# Antibody variants against bacterial ferredoxin III

Target, ferredoxin III: MNKIVSYTRAGKPWAPRFIESIDIEKCLGCGRCYKVCGREVLELIEKPFEEEEDEFGDDMGNKVMSIVNRENCIGCEACAKACTRKCHVHIEL

Starting antibody Fv: VH: QVQLVESGGGVVQPGRSLRLSCAASGFTFSRKYMHWVRQAPGKGLEWVAVIGVKSTNNYSVDSVKGRFTISRDNSKNTLFLQMNSLRAEDTAVYYCAKLIWGFGSKKKSAVWGQGTTVTVSS VL: QSVLTQPPSVSAAPGQKVTISCSGSSSIMGLFEVSWYQQLPGTAPKLLIYDNNKRASGIPDRFSGSKSGTSTTLGITGLQTGDEADYYCGTEGLFEPGIVFGGGTKLTVL

In the starting complex, the heavy chain covers the target loop around Leu28 and Cys30 and reaches an acidic stretch containing Asp54, Asp58 and Asp59. The light chain faces the helical residues Arg32 and Lys35. All structures and binding changes described here are computational predictions, not experimental observations.

Antibody residues carry H: or L: for the heavy or light chain, and target residues have no prefix. Numbering is sequential along each chain. Each mutant is built on and compared with the best design so far, initially the starting Fv.

## L:Glu33 to Arg

L:Glu33 to Arg, in CDR-L1, is predicted to be very harmful. The glutamate forms a salt bridge with Lys35, and the mutant cannot be placed reliably on the target. Arginine probably turns that attraction into repulsion between positive charges. The edit is dropped.

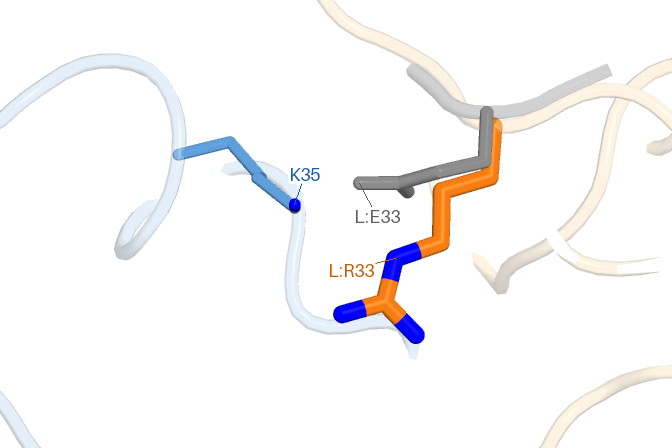
L:Glu33 to Arg is overlaid on the earlier pose, with the old side chain gray, the new one orange and target Lys35 blue. The close-ups each come from a single predicted structure, whose polar contacts are dashed; the text follows the consensus of the predictions, so the two can differ.

## L:Glu96 to Asp

Shortening L:Glu96 to Asp in CDR-L3 leaves predicted affinity about the same. Glutamate only grazes Arg32 and Thr84, whereas the aspartate's backbone hydrogen-bonds to Arg32. Salt bridges appear elsewhere while hydrogen bonds to Lys63 disappear, so the changes may cancel. Glutamate stays.

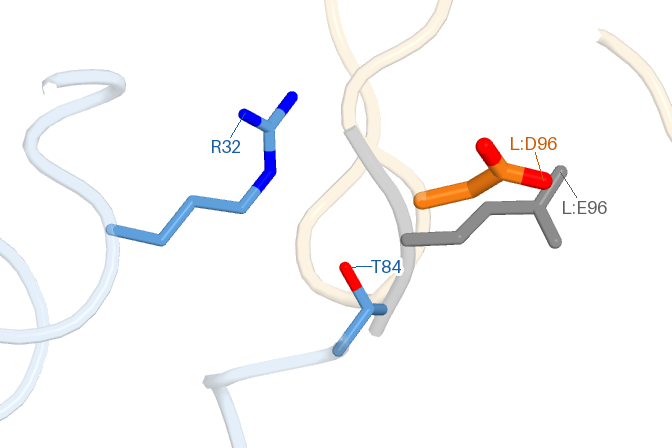
L:Glu96 to Asp is shown with Arg32 and Thr84.

## H:Thr28 to Phe, H:Asn58 to Ile and H:Lys107 to Asp

Combining H:Thr28 to Phe, H:Asn58 to Ile and H:Lys107 to Asp gives a large predicted loss. Beforehand, H:Thr28 has no stable contact, the H:Asn58 backbone hydrogen-bonds to Arg85, and H:Lys107 rests against Gly57. No dependable binding mode emerges for the mutant. An aspartate near Asp58 and Asp59 could be repelled, but the edits are not tested separately. None is kept.

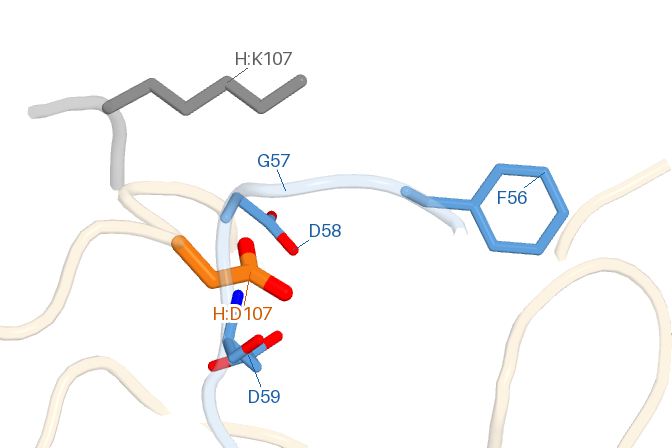
H:Lys107 to Asp is overlaid on the earlier pose beside Phe56, Gly57, Asp58 and Asp59.

## H:Arg31 to Lys

H:Arg31 to Lys, in CDR-H1, is predicted to be harmless but brings no gain. Arginine brushes Glu50, Asp59, Met60 and Gly61. Lysine keeps the charge, settles against Met60 and Gly61, and forms a backbone-to-backbone hydrogen bond with Gly61. The closer contact apparently adds little, and the edit is not adopted.

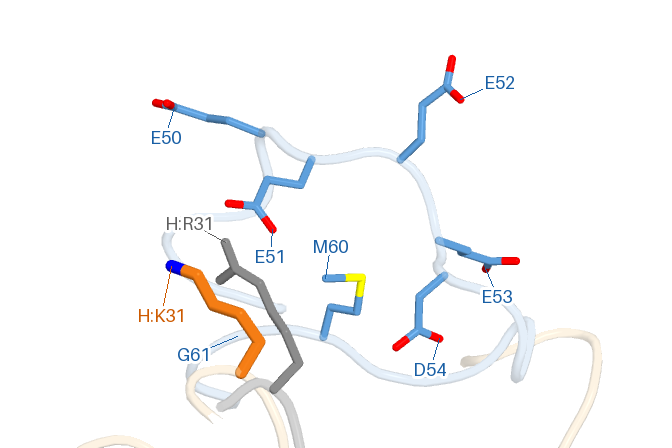
H:Arg31 to Lys is shown with Glu50 through Asp54, Met60 and Gly61.

## H:Trp101 to Val

With H:Trp101 changed to Val in CDR-H3, the antibody is predicted to bind far more weakly. Tryptophan lies against Cys30 and hydrogen-bonds through its backbone to Lys63, while the mutant has no well-defined position on the target. The small, branched valine probably cannot fill the space left by the indole ring. Tryptophan is retained.

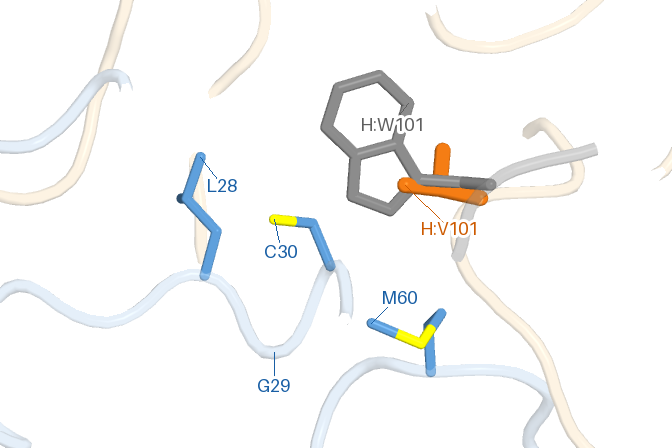
H:Trp101 to Val is shown with Leu28, Gly29, Cys30 and Met60.

## L:Pro97 to Ala

L:Pro97 to Ala scores level with the best design so far. This CDR-L3 proline touches Leu28, Arg32 and Thr84, whereas alanine hardly reaches Arg32. Other residues may compensate, as H:Tyr59 meets Thr84, L:Phe32 meets Cys30, and L:Glu92 forms a salt bridge with Arg32. Proline stays.

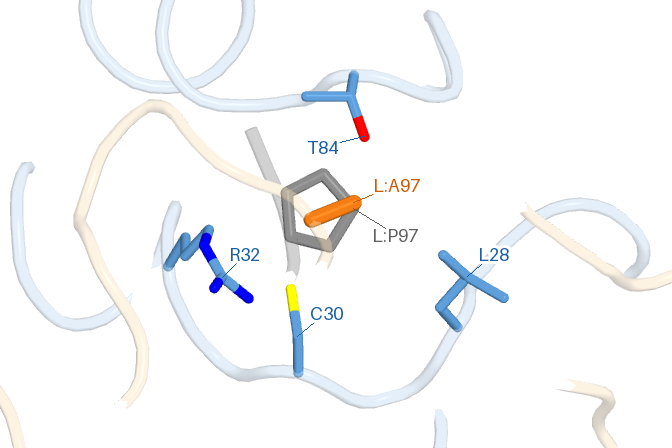
L:Pro97 to Ala is shown among Leu28, Cys30, Arg32 and Thr84.

## H:Gly104 to Asn, H:Ser109 to Leu and L:Phe95 to Glu

Together, H:Gly104 to Asn, H:Ser109 to Leu and L:Phe95 to Glu are predicted to be neutral. Unlike glycine, H:Asn104 contacts Leu44 and hydrogen-bonds to its backbone. H:Leu109 trades serine's hydrogen bond to Asp58 for packing against Phe56. L:Glu95 preserves the bond to Arg32, which uses the antibody's backbone and so need not depend on the side chain. Individual gains and losses could be masked, and none of the edits is carried forward.

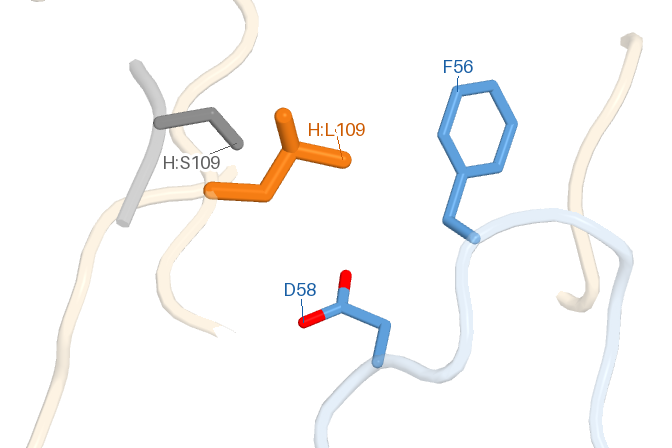
H:Ser109 to Leu is shown with Phe56 and Asp58.

## H:Phe103 to Ile

H:Phe103 to Ile, in CDR-H3, is predicted to be harmless, with no advantage. The ring spans Gly31, Tyr34, Lys35 and Leu44, while isoleucine reaches only Tyr34 and Leu44. Covering these hydrophobic side chains may be all the position needs to do. Phenylalanine remains.

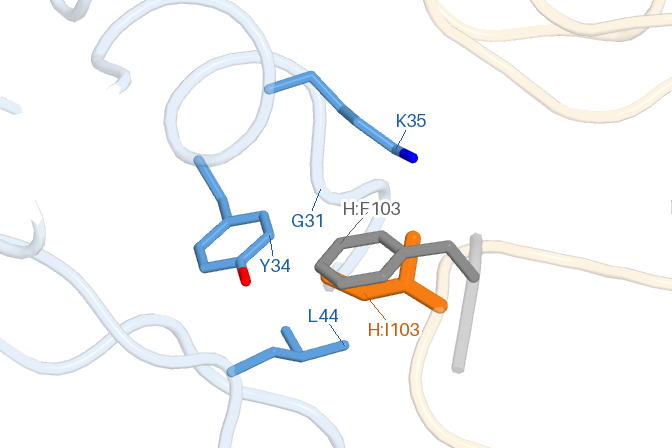
H:Phe103 to Ile is shown against Gly31, Tyr34, Lys35 and Leu44.

## H:Thr56 to Asp, H:Asn58 to Gln and L:Leu31 to Arg

The mutant carrying H:Thr56 to Asp, H:Asn58 to Gln and L:Leu31 to Arg scores far below the best design so far. Originally, H:Thr56 skims Arg85, the H:Asn58 backbone bonds to it, and L:Leu31 lightly touches Lys35 and Val36. The mutant's placement is too uncertain to assign contacts. Repulsion between the new arginine and Lys35 is plausible, as is a disturbance of CDR-H2, but neither is isolated. All three edits are dropped.

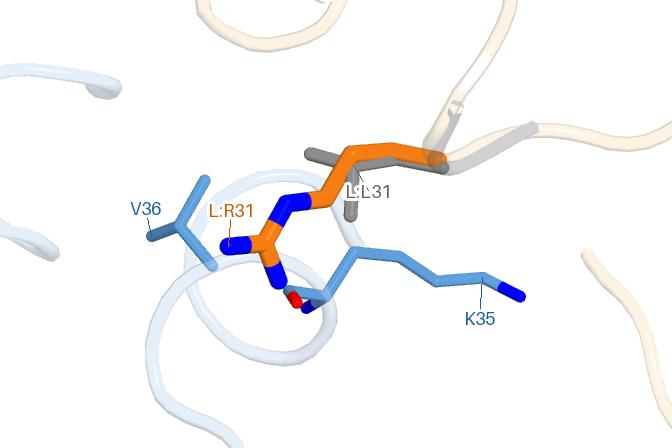
L:Leu31 to Arg is overlaid on the earlier pose near Lys35 and Val36.

## L:Glu92 to Gln

L:Glu92 to Gln, in CDR-L3, makes little difference to predicted affinity. Glutamate lies against Arg32, whereas glutamine makes only marginal contact with Cys30, and heavy-chain hydrogen bonds to Lys63 and Asp58 are lost. The negative charge therefore seems dispensable despite the nearby arginine. The edit is not kept.

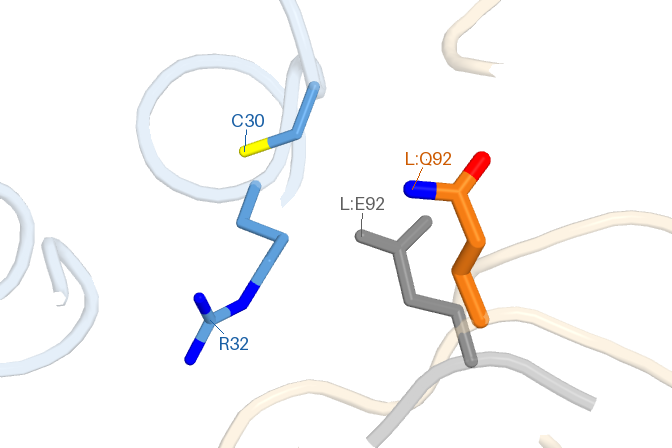
L:Glu92 to Gln is shown with Cys30 and Arg32.

## H:Thr56 to Ser

H:Thr56 to Ser, in CDR-H2, gives neither a predicted gain nor a loss. Both residues barely reach Arg85, so removing a methyl group at this edge probably changes little. Threonine stays.

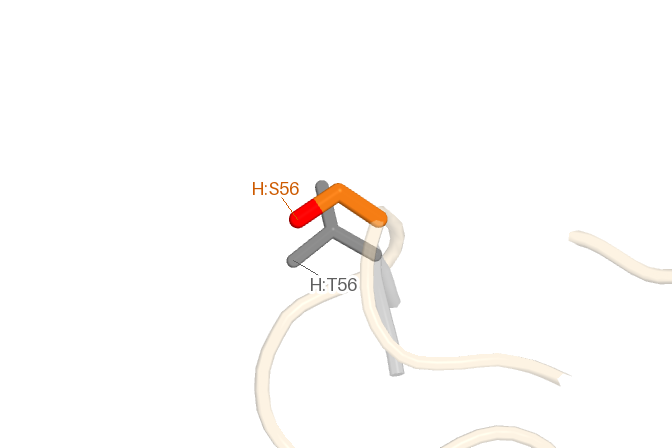
H:Thr56 to Ser is shown with no target residue close enough to draw.

## H:Gly102 to Leu

When H:Gly102 in CDR-H3 becomes Leu, predicted affinity decreases sharply. Glycine makes slight contact with Gly29, Cys30 and Lys63, and the mutant yields no trustworthy complex. There may be no room for a side chain, or the loop may need backbone angles that favor glycine. The edit is discarded.

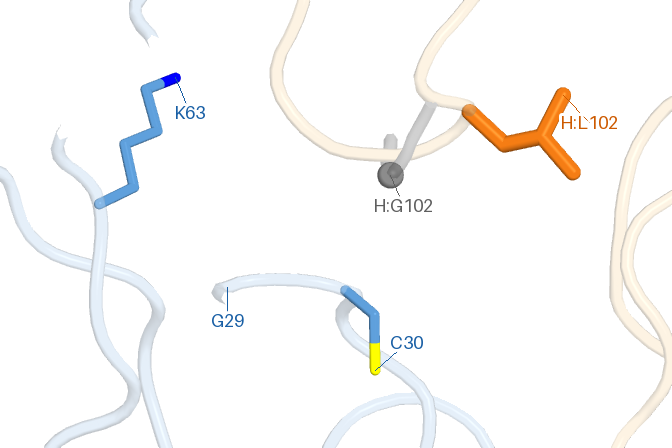
H:Gly102 to Leu is shown near Gly29, Cys30 and Lys63.

## H:Tyr33 to Gln

H:Tyr33 to Gln, in CDR-H1, is predicted to be harmful. Tyrosine presses against Leu28 and hydrogen-bonds to the backbones of Leu28 and Lys63. Glutamine retains only the bond to Leu28, and H:Tyr59 also loses contact with that residue. Poorer coverage of the hydrophobic leucine is a likely cause. The starting Fv remains the best design so far.

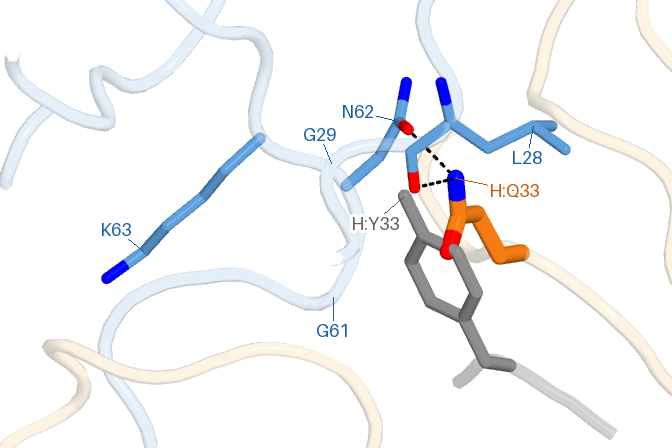
H:Tyr33 to Gln is shown with Leu28, Gly29, Gly61, Asn62 and Lys63.

## H:Tyr59 to Leu

H:Tyr59 to Leu, in CDR-H2, is predicted to be helpful. Leucine keeps the contact with Leu28 and adds Thr84. Elsewhere, H:Tyr33 reaches Gly61, the H:Thr56 backbone bonds to Arg85, and L:Glu92 forms a salt bridge with Arg32, although some CDR-L3 contacts are lost. The smaller side chain may let the surrounding loops settle more favorably. This mutant becomes the best design so far.

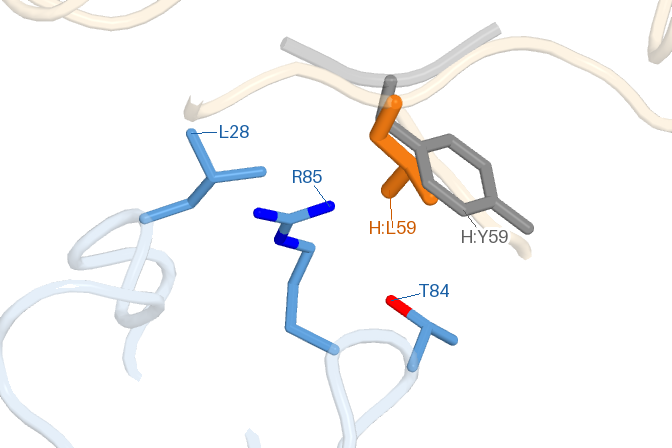
H:Tyr59 to Leu is shown with Leu28, Thr84 and Arg85.

## H:Tyr33 to His

H:Tyr33 to His, made with H:Leu59 in place, leaves predicted affinity essentially unchanged. Histidine loses the bond to the Lys63 backbone but keeps the bond to Leu28 and the packing against Leu28 and Gly61. The contrast with glutamine suggests that a flat ring matters more here than the link to Lys63. The edit is not adopted at this step.

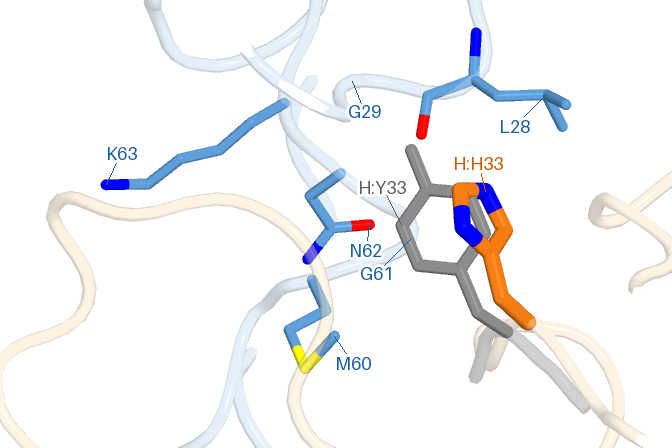
H:Tyr33 to His is shown with Leu28, Gly29 and Met60 through Lys63.

## H:Arg31 to Asn

With H:Arg31 changed to Asn, the antibody is predicted to bind more tightly. In the H:Leu59 design, arginine forms a salt bridge with Glu51, touches Phe49 and Met60, and shares a backbone hydrogen bond with Gly61. Asparagine preserves the Met60 and Gly61 contacts while lying against Glu51 and hydrogen-bonding to it.

New contacts also link H:Val2 to Glu55, H:Thr28 to Asp54 and H:Lys106 to Asp58. A short polar residue may let the acidic loop approach more closely than arginine or lysine does, though lysine is tested only in the starting Fv. H:Asn31 joins H:Leu59 in the best design so far.

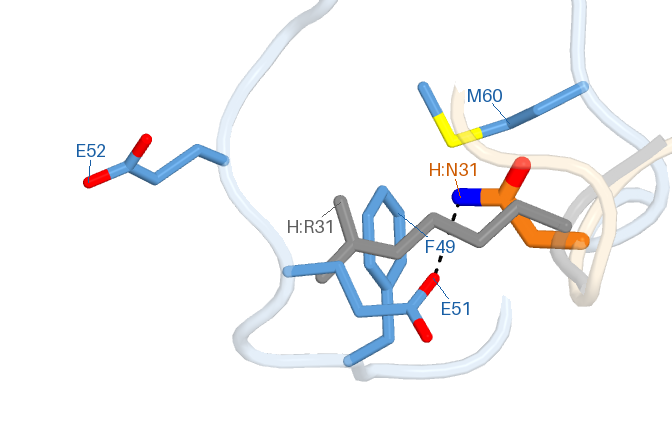
H:Arg31 to Asn is shown with Phe49, Glu51, Glu52 and Met60.

## H:Tyr33 to His, H:Leu59 to Tyr and L:Glu92 to Leu

When H:Tyr33 to His, H:Leu59 to Tyr and L:Glu92 to Leu are combined, predicted affinity increases. Histidine still rests on Leu28 and Gly61, without tyrosine's hydrogen bonds. The restored H:Tyr59 touches Thr84 and Arg85, where leucine in the preceding design touches only Thr84. L:Leu92 exchanges the salt bridge with Arg32 for packing against Cys30 and Arg32, while L:Phe32 gains contact with Cys30 and L:Phe95 with Ala82.

Better nonpolar coverage around Cys30 could explain the gain, but no edit is isolated in this background. All three are carried forward.

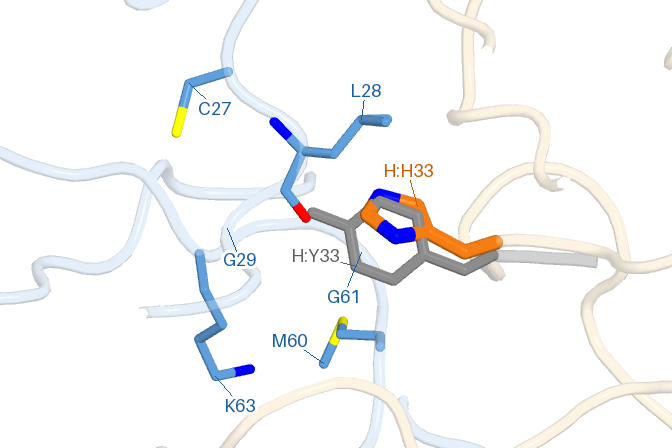
H:Tyr33 to His is shown with Cys27, Leu28, Gly29, Met60, Gly61 and Lys63.

## The final design

That mutant is the best overall, scoring far above the starting Fv with a confidently predicted interface. Its net edits are H:Arg31 to Asn, H:Tyr33 to His and L:Glu92 to Leu.

Final sequence: VH: QVQLVESGGGVVQPGRSLRLSCAASGFTFSNKHMHWVRQAPGKGLEWVAVIGVKSTNNYSVDSVKGRFTISRDNSKNTLFLQMNSLRAEDTAVYYCAKLIWGFGSKKKSAVWGQGTTVTVSS VL: QSVLTQPPSVSAAPGQKVTISCSGSSSIMGLFEVSWYQQLPGTAPKLLIYDNNKRASGIPDRFSGSKSGTSTTLGITGLQTGDEADYYCGTLGLFEPGIVFGGGTKLTVL

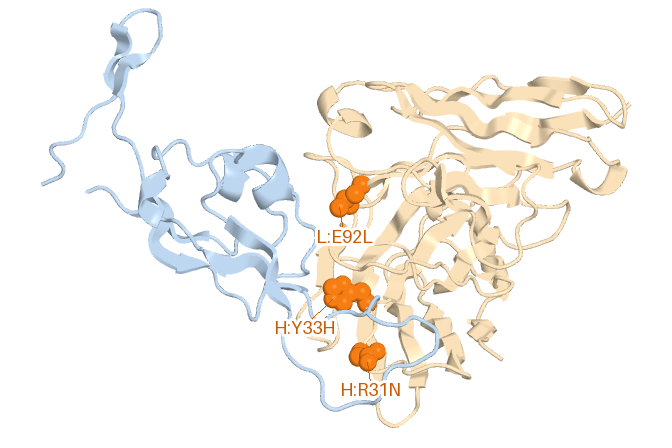
The whole complex shows the target in pale blue, the antibody in pale orange and side chains that differ from the start as orange spheres.

## What the target wants from a binder

The predictions favor ring-bearing side chains over the loop from Leu28 to Cys30: tryptophan at H:101, and tyrosine or histidine at H:33. Beside the tryptophan, they favor glycine at H:102 despite its sparse contacts. At H:103, either phenylalanine or isoleucine supplies hydrophobic cover for Tyr34 and Leu44.

Charged target residues do not always need an opposite charge. Neutral asparagine at H:31 is favored beside Glu51, with H:Lys32 and H:Lys98 still pairing with Asp54 and Asp59. Near Arg32, L:92 tolerates glutamine and carries leucine in the best combination, while the CDR-L3 backbone provides hydrogen bonds. H:59 accepts leucine or tyrosine near Thr84, with leucine ahead in the only direct comparison.

The predictions argue against shrinking H:Trp101 to valine, adding bulk at H:Gly102, replacing the H:33 ring with glutamine, or placing arginine at L:33 opposite Lys35. Arginine at L:31, aspartate at H:107 and replacements of H:Asn58 also warrant caution, although that evidence comes only from combined edits.